# Mutating a minibinder against a bacterial putative endonuclease

A lone tryptophan on a loop stands out in a site otherwise rich in arginine, lysine and tyrosine. The site belongs to the target, a putative endonuclease from bacteria, and its partner is an 89-residue minibinder. Every structure and binding outcome here is a computed prediction, with no experimental measurement behind it.

Target sequence: MEHSTKPVLQQWWVYMLKCADSTFYTGVTTDLDRRLAEHNGDRAGKGARYTRARRPVELVWHEAGHDRSSALKREYQLKQLSRNEKRLLCIKG

Starting binder: QEISPAEFDNYDDDDTEDATALANENGEIKYFAALYEDGSLFVYTVNDTPLSKTEDVEAMDYRGDKIIVYYENGKVAVVSADSPEFVPQ

Backbone model:
């Protein structure tokens, strides 16, 4: 019998934030609520330097159904989108 | 040398503070990086094979074809798509 205390199906999200300067930040996480709070400074010493300088940030898009690798590959694709393409993506979801 | 595959396997996805992909100029993803809540940062292959590790990391940012690593002591290092090494700045 397999020994594991971890969930067999660890859910990863890819997400996009709209920053106060109207730029976008993309990332991946296992917990959207925690990560958003970190980006907005609700957990001391956490978050990213990009978003720390551009608070408050708003979660404007996310995508479930990923494992770690697929989330990271998808995140890279999203980083390559133009600002207009990111804006259009957020309308669809 | 600084890599411990067993150590990397002991990290739970739930302990991940941040993660990102690093691609070369041609858009080919070369590495993944994961920063954990304890300040450990691993660089690893797309097949989850760890290549390098550093510690006492406060944050990382992805900028162009590089990962910028910010240490708790204020120092900075860079990882590029050419090599998984942490290059001090």
């Amino acid at each position: 019998m397999e020994h594991s205390t971890k969930p067999v199906l660890q859910q990863w999200w890819v997400y996009m934030l709209k920053c106060a300067d109207s730029t976008f930040y993309t990332g991946v996480t296992t917990d959207l609520d925690r990560r958003l709070a970190e980006h907005n400074g609700d957990r001391a010493g956490k978050g990213a330097r990009y978003t720390r300088a551009r608070r408050p940030v708003e979660l404007v898009w996310h995508e479930a159904g990923h494992d770690r690798s697929s989330a990271l590959k998808r995140e890279y694709q999203l980083k390559q989108l133009s600002r207009n393409e990111k804006r259009l993506l957020c309308i669809k979801g | 040398q600084e890599i411990s595959p067993a150590e990397f396997d002991n990290y739970d996805d739930d302990d991940t503070e941040d993660a990102t992909a690093l691609a070369n100029e041609n858009g080919e993803i070369k590495y993944f990086a994961a920063l954990y809540e304890d300040g450990s940062l691993f660089v690893y292959t797309v097949n989850d094979t760890p290549l390098s590790k550093t510690e006492d990391v406060e944050a990382m940012d992805y900028r162009g074809d590089k990962i910028i690593v910010y240490y708790e002591n204020g120092k900075v290092a860079v990882v590029s798509a050419d090599s998984p090494e942490f290059v001090p700045q």

At the start, binder D13 lies against that tryptophan, target W12, and forms a salt bridge with target R68. Binder A23, I29, F32 and Y62 cover the target helix running from S69 to K79. Each candidate mutates the running best, initially the starting binder, and replaces it only by coming out ahead.

1. F32→Y, E37→D and D61→T together lower computed binding. On binder strand 2, F32 rests against target S69, L72 and K73; tyrosine hydrogen-bonds to S69 but gives up K73. Binder D37 gains a backbone hydrogen bond to target K46, and binder T61 grazes target R49. No single mutation can be blamed.

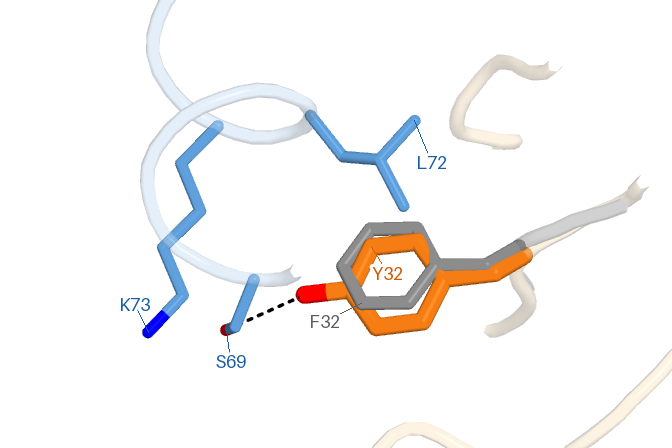
F32→Y is shown with the old side chain in gray, the new one in orange, and target S69, L72 and K73 in blue. Throughout, dashed lines are the polar contacts of just the one model drawn; the discussion ignores those that don't recur across predictions.

2. The candidate with Y36→L, Y44→L and Y62→F comes out behind in the prediction. Both leucines have less contact with target R68 than the strand tyrosines they replace, and binder F62 keeps target Y76 but loses K79. Thinner packing on these long basic side chains may be the cost.

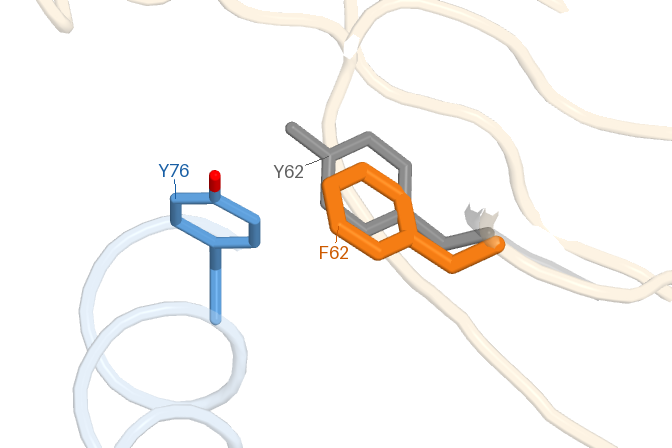
Y62→F is shown near target Y76, with the old binder laid onto the new pose.

3. E17→L is predicted to improve binding and enters the running best. On binder strand 1, the glutamate pairs with target R35 but also sits near target E38, a like charge. Leucine gives up the salt bridge and a hydrogen bond to target G47, while keeping the backbone bond to R35 and the packing against target K46. Relief from repulsion plausibly outweighs the losses, and binder E37 also gains a salt bridge to target R43.

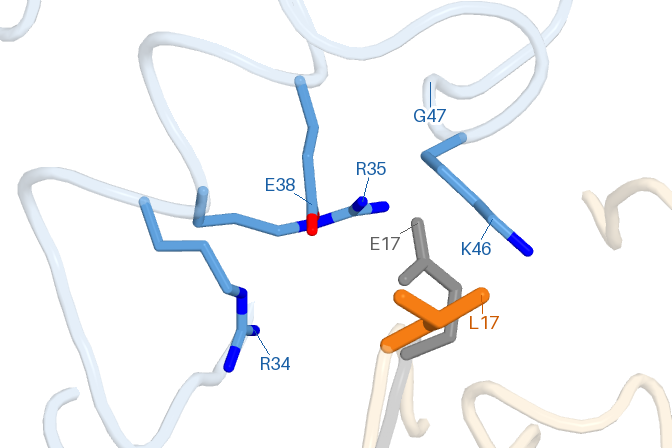
E17→L is shown with target R34, R35, E38, K46 and G47.

4. F32→Y, now alone, leaves computed binding about level and is not kept. The tyrosine retains target L72 and exchanges target S69 and K73 for packing and a hydrogen bond with R68, which binder Y44 stops covering. The trade appears to be even.

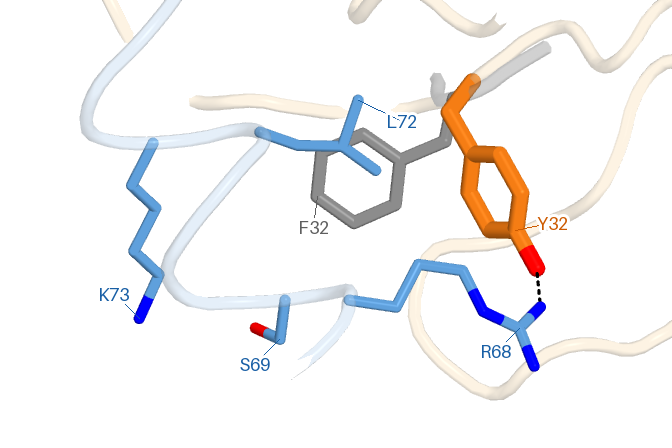
F32→Y is shown with target R68, S69, L72 and K73.

5. With A59→R, computed binding goes down. The alanine on binder strand 5 only brushes target G47 and R49, whereas arginine brings positive charge close to target R49 and R52. Neighboring binder E58 loses its salt bridges to both, so repulsion is a likely cause.

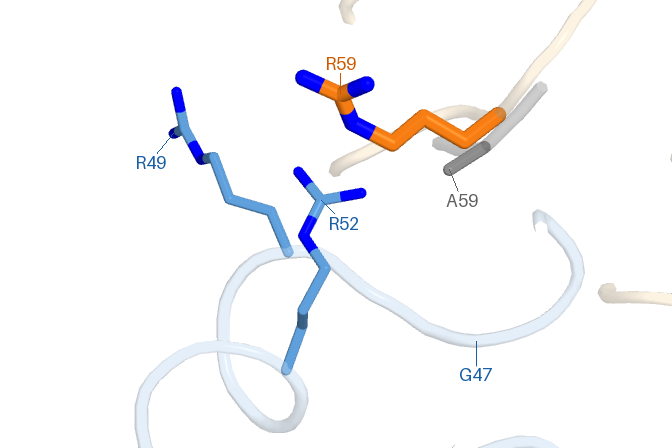
A59→R is shown with target G47, R49 and R52.

6. Y62→A makes little difference to the prediction, and the tyrosine stays. Its ring, on binder strand 5, lies against target K79, which alanine hardly reaches. That packing seems dispensable, although a new hydrogen bond from binder Y36 to target R68 may compensate.

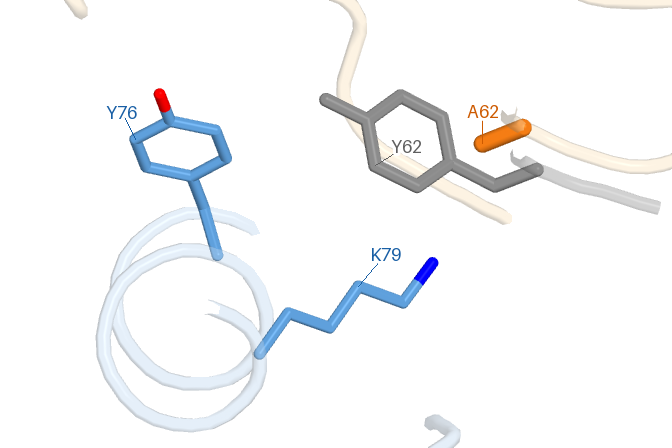
Y62→A is shown with target Y76 and K79.

7. D13→H is predicted to impair binding severely. The aspartate, in a binder loop, touches target Q10, packs against and hydrogen-bonds to target W12, and pairs with target R68. With histidine the binder cannot be placed reliably, so there are no new contacts to read. A bulkier ring with no negative charge presumably suits this spot poorly.

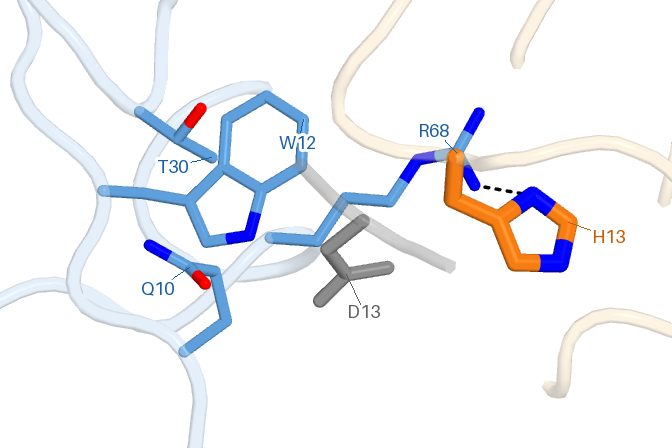
D13→H is shown with target Q10, W12, T30 and R68.

8. A19→F, T20→K and V46→N put the candidate far behind in the prediction. In the running best, binder A19 lightly meets target V28, L72 and E75, binder T20 hydrogen-bonds to target K79, and binder V46 skims target S69. The new complex is too uncertain to interpret. Crowding by phenylalanine and repulsion between the lysines are both possible, but neither is isolated.

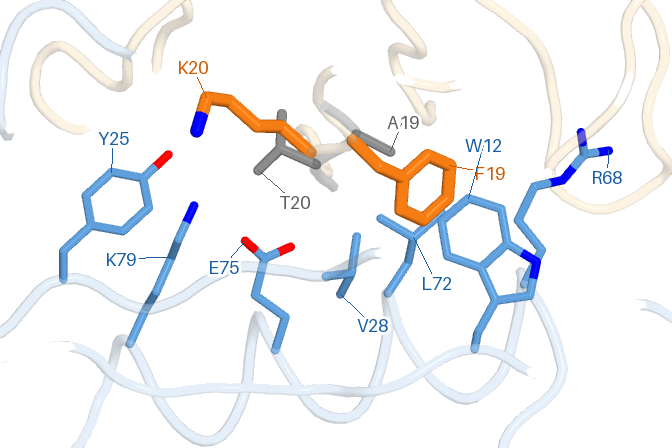
A19→F and T20→K are shown with the variant laid onto the earlier design's pose, among target W12, Y25, V28, R68, L72, E75 and K79.

9. A59→D raises computed binding and joins L17 in the running best. Where alanine makes only glancing contact, aspartate settles against target A48 and R49 and hydrogen-bonds to the R49 backbone. Taken with the arginine result, this suggests that the basic patch prefers an acidic partner. Elsewhere, binder D14 gains a backbone hydrogen bond to target R34.

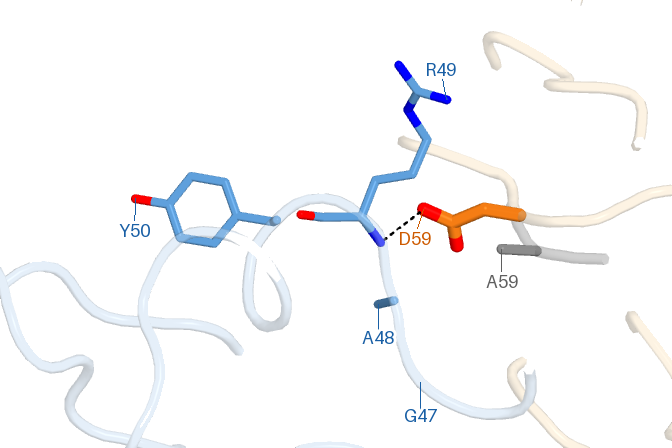
A59→D is shown with target G47, A48, R49 and Y50.

10. After D14→Q, computed binding drops sharply. The loop aspartate hydrogen-bonds to target T30 and has a backbone bond to target R34, while the longer, neutral glutamine holds no lasting contact. Binder D13 also lets go of target Q10 and W12, which suggests that D14 positions its neighbor.

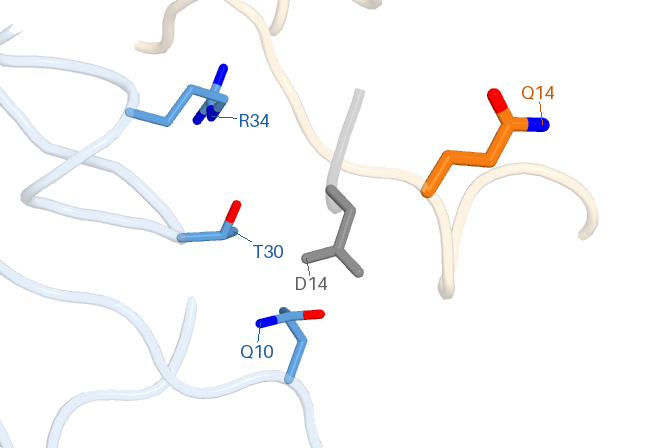
D14→Q is shown with target Q10, T30 and R34.

11. The combination of F8→L, D14→S and D18→L is far inferior by the score. Serine keeps the backbone bond to target R34 but lacks the hydrogen bond to target T30. On binder strand 1, L18 removes a like charge near target E75 but forfeits a hydrogen bond to target Y25. In the binder's helix, L8 loses a faint contact with target R68. The lost T30 bond echoes candidate 10, though the other mutations may contribute.

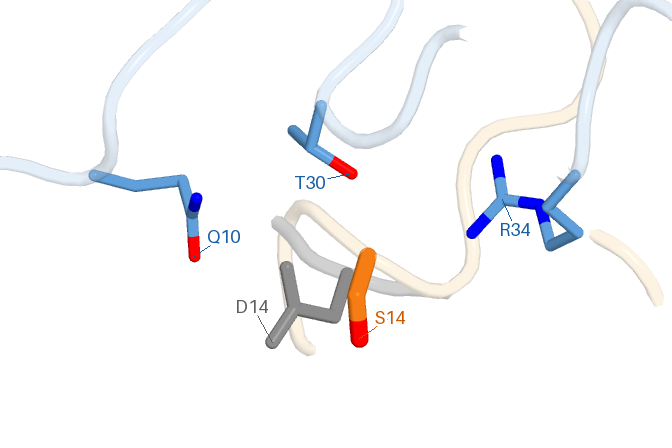
D14→S is shown with target Q10, T30 and R34.

12. D13→E, A19→E and D59→E come out far behind in the prediction. The new contacts look favorable: binder E13 keeps target W12 and R68, binder E19 also pairs with R68, and binder E59 bridges to target R49 and R52. However, binder T16 loses target W12 and R34, and binder L17 comes off target K46. The longer side chains may win their salt bridges by displacing this stretch of the binder.

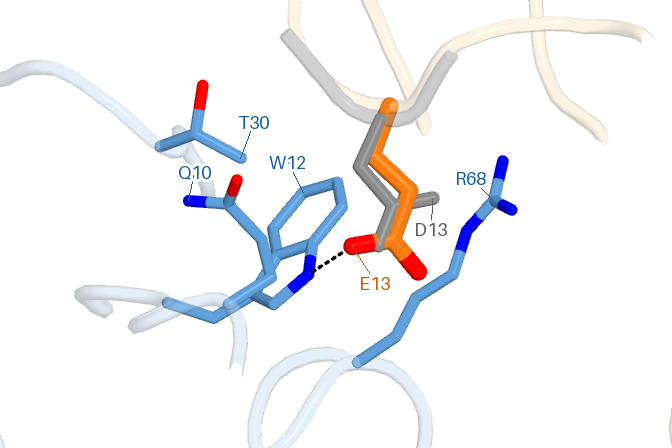
D13→E is shown with target Q10, W12, T30 and R68.

13. D13→A is predicted to impair binding. Alanine still rests on target W12 but loses the hydrogen bond to it, the contact with target Q10 and the salt bridge to target R68. Binder T16 also loses its backbone bond to target R34. Packing alone apparently cannot replace the carboxylate.

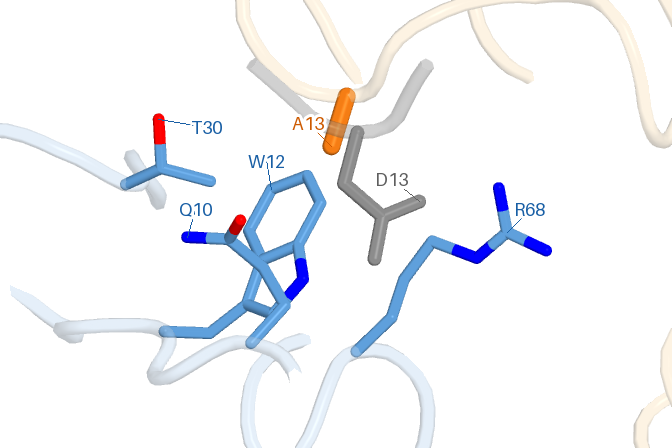
D13→A is shown with target Q10, W12, T30 and R68.

14. A19→G comes out ahead in the prediction and is carried forward with L17 and D59. Alanine and glycine both make only light contact with target V28, L72 and E75, so the contacts do not explain the gain. Phenylalanine and glutamate here both belong to candidates that fall far behind, which hints that space is tight.

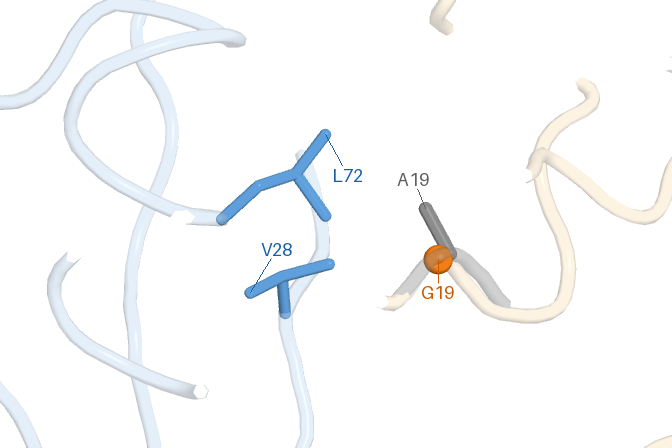
A19→G is shown with target V28 and L72.

15. With D13→E alone, computed binding is essentially unchanged, and the aspartate stays. Glutamate preserves the contacts with target Q10, W12 and R68 and adds packing against R68. The carboxylate seems to matter more than its reach. This points toward the other mutations in candidate 12, although the background now includes binder G19.

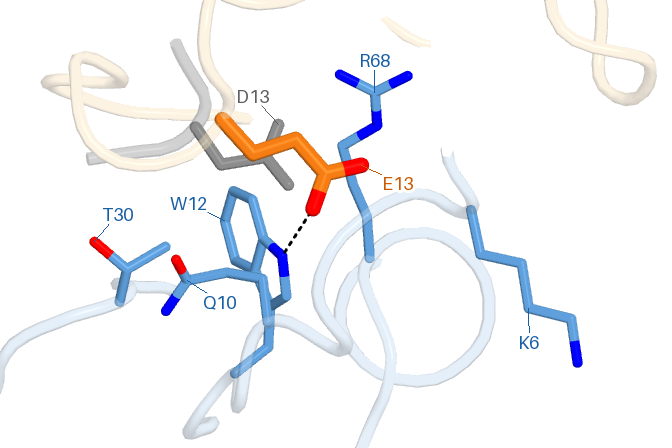
D13→E is shown with target K6, Q10, W12, T30 and R68.

16. T20→Q, D61→E and E72→K make a candidate that is superior by the score, and all three enter the running best. Binder Q20, like the threonine at this stage, only skims target L72, E75 and K79. Binder E61 just reaches target R49 and Y50, where aspartate has no stable contact, and binder position 72 stays off the interface. These faint contacts do not account for the gain.

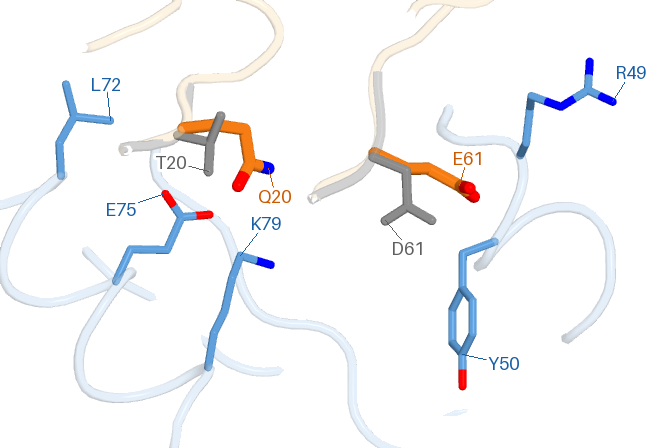
T20→Q and D61→E are shown with target R49, Y50, L72, E75 and K79.

17. D14→H sends computed binding down steeply. Histidine merely brushes target Q10 and T30, without the aspartate's bonds to target T30 and R34. As with glutamine, binder D13 loses target Q10 and W12. New contacts from binder F8 and D12 to target R68 suggest a rearranged loop and do not make up the loss.

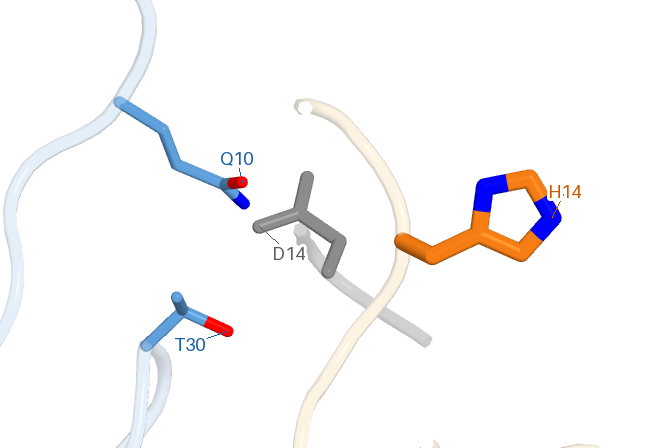
D14→H is shown with target Q10 and T30.

The overall best is candidate 16, which carries E17→L, A19→G, T20→Q, A59→D, D61→E and E72→K. It comes out far ahead of the starting binder in the prediction, and its interface is modelled with confidence.

Final binder: QEISPAEFDNYDDDDTLDGQALANENGEIKYFAALYEDGSLFVYTVNDTPLSKTEDVEDMEYRGDKIIVYYKNGKVAVVSADSPEFVPQ

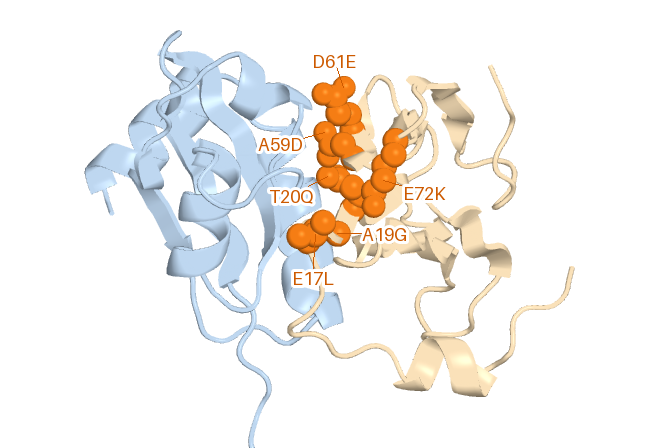
The whole final complex is shown with the target in pale blue, the binder in pale orange, and side chains that differ from the start as orange spheres.

The predictions favor, above all, an acidic binder loop beside target W12. Binder position 13 needs a carboxylate, either aspartate or glutamate, to engage target W12 and R68. Position 14 does best as aspartate, bonded to target T30 and R34. Along binder strand 1, the predictions prefer leucine to glutamate at 17, near target E38, and glycine to alanine at 19. Opposite target R49 and R52, they favor aspartate at binder 59 beside E58. Binder A21, A23, I29, F32 and Y62 cover the target helix with small or hydrophobic side chains, and there is some latitude here, since tyrosine at 32 or alanine at 62 changes little.

The predictions argue against removing the acid at binder 13 or 14 and against placing arginine at 59. Less certainly, because the mutations come in groups, they also disfavor large side chains at 19 and replacing the binder tyrosines at 36, 44 and 62 together. Even on this basic surface, extra salt bridges do not guarantee better computed binding, and the favored designs keep the contacts of binder 13, 14 and 16 intact.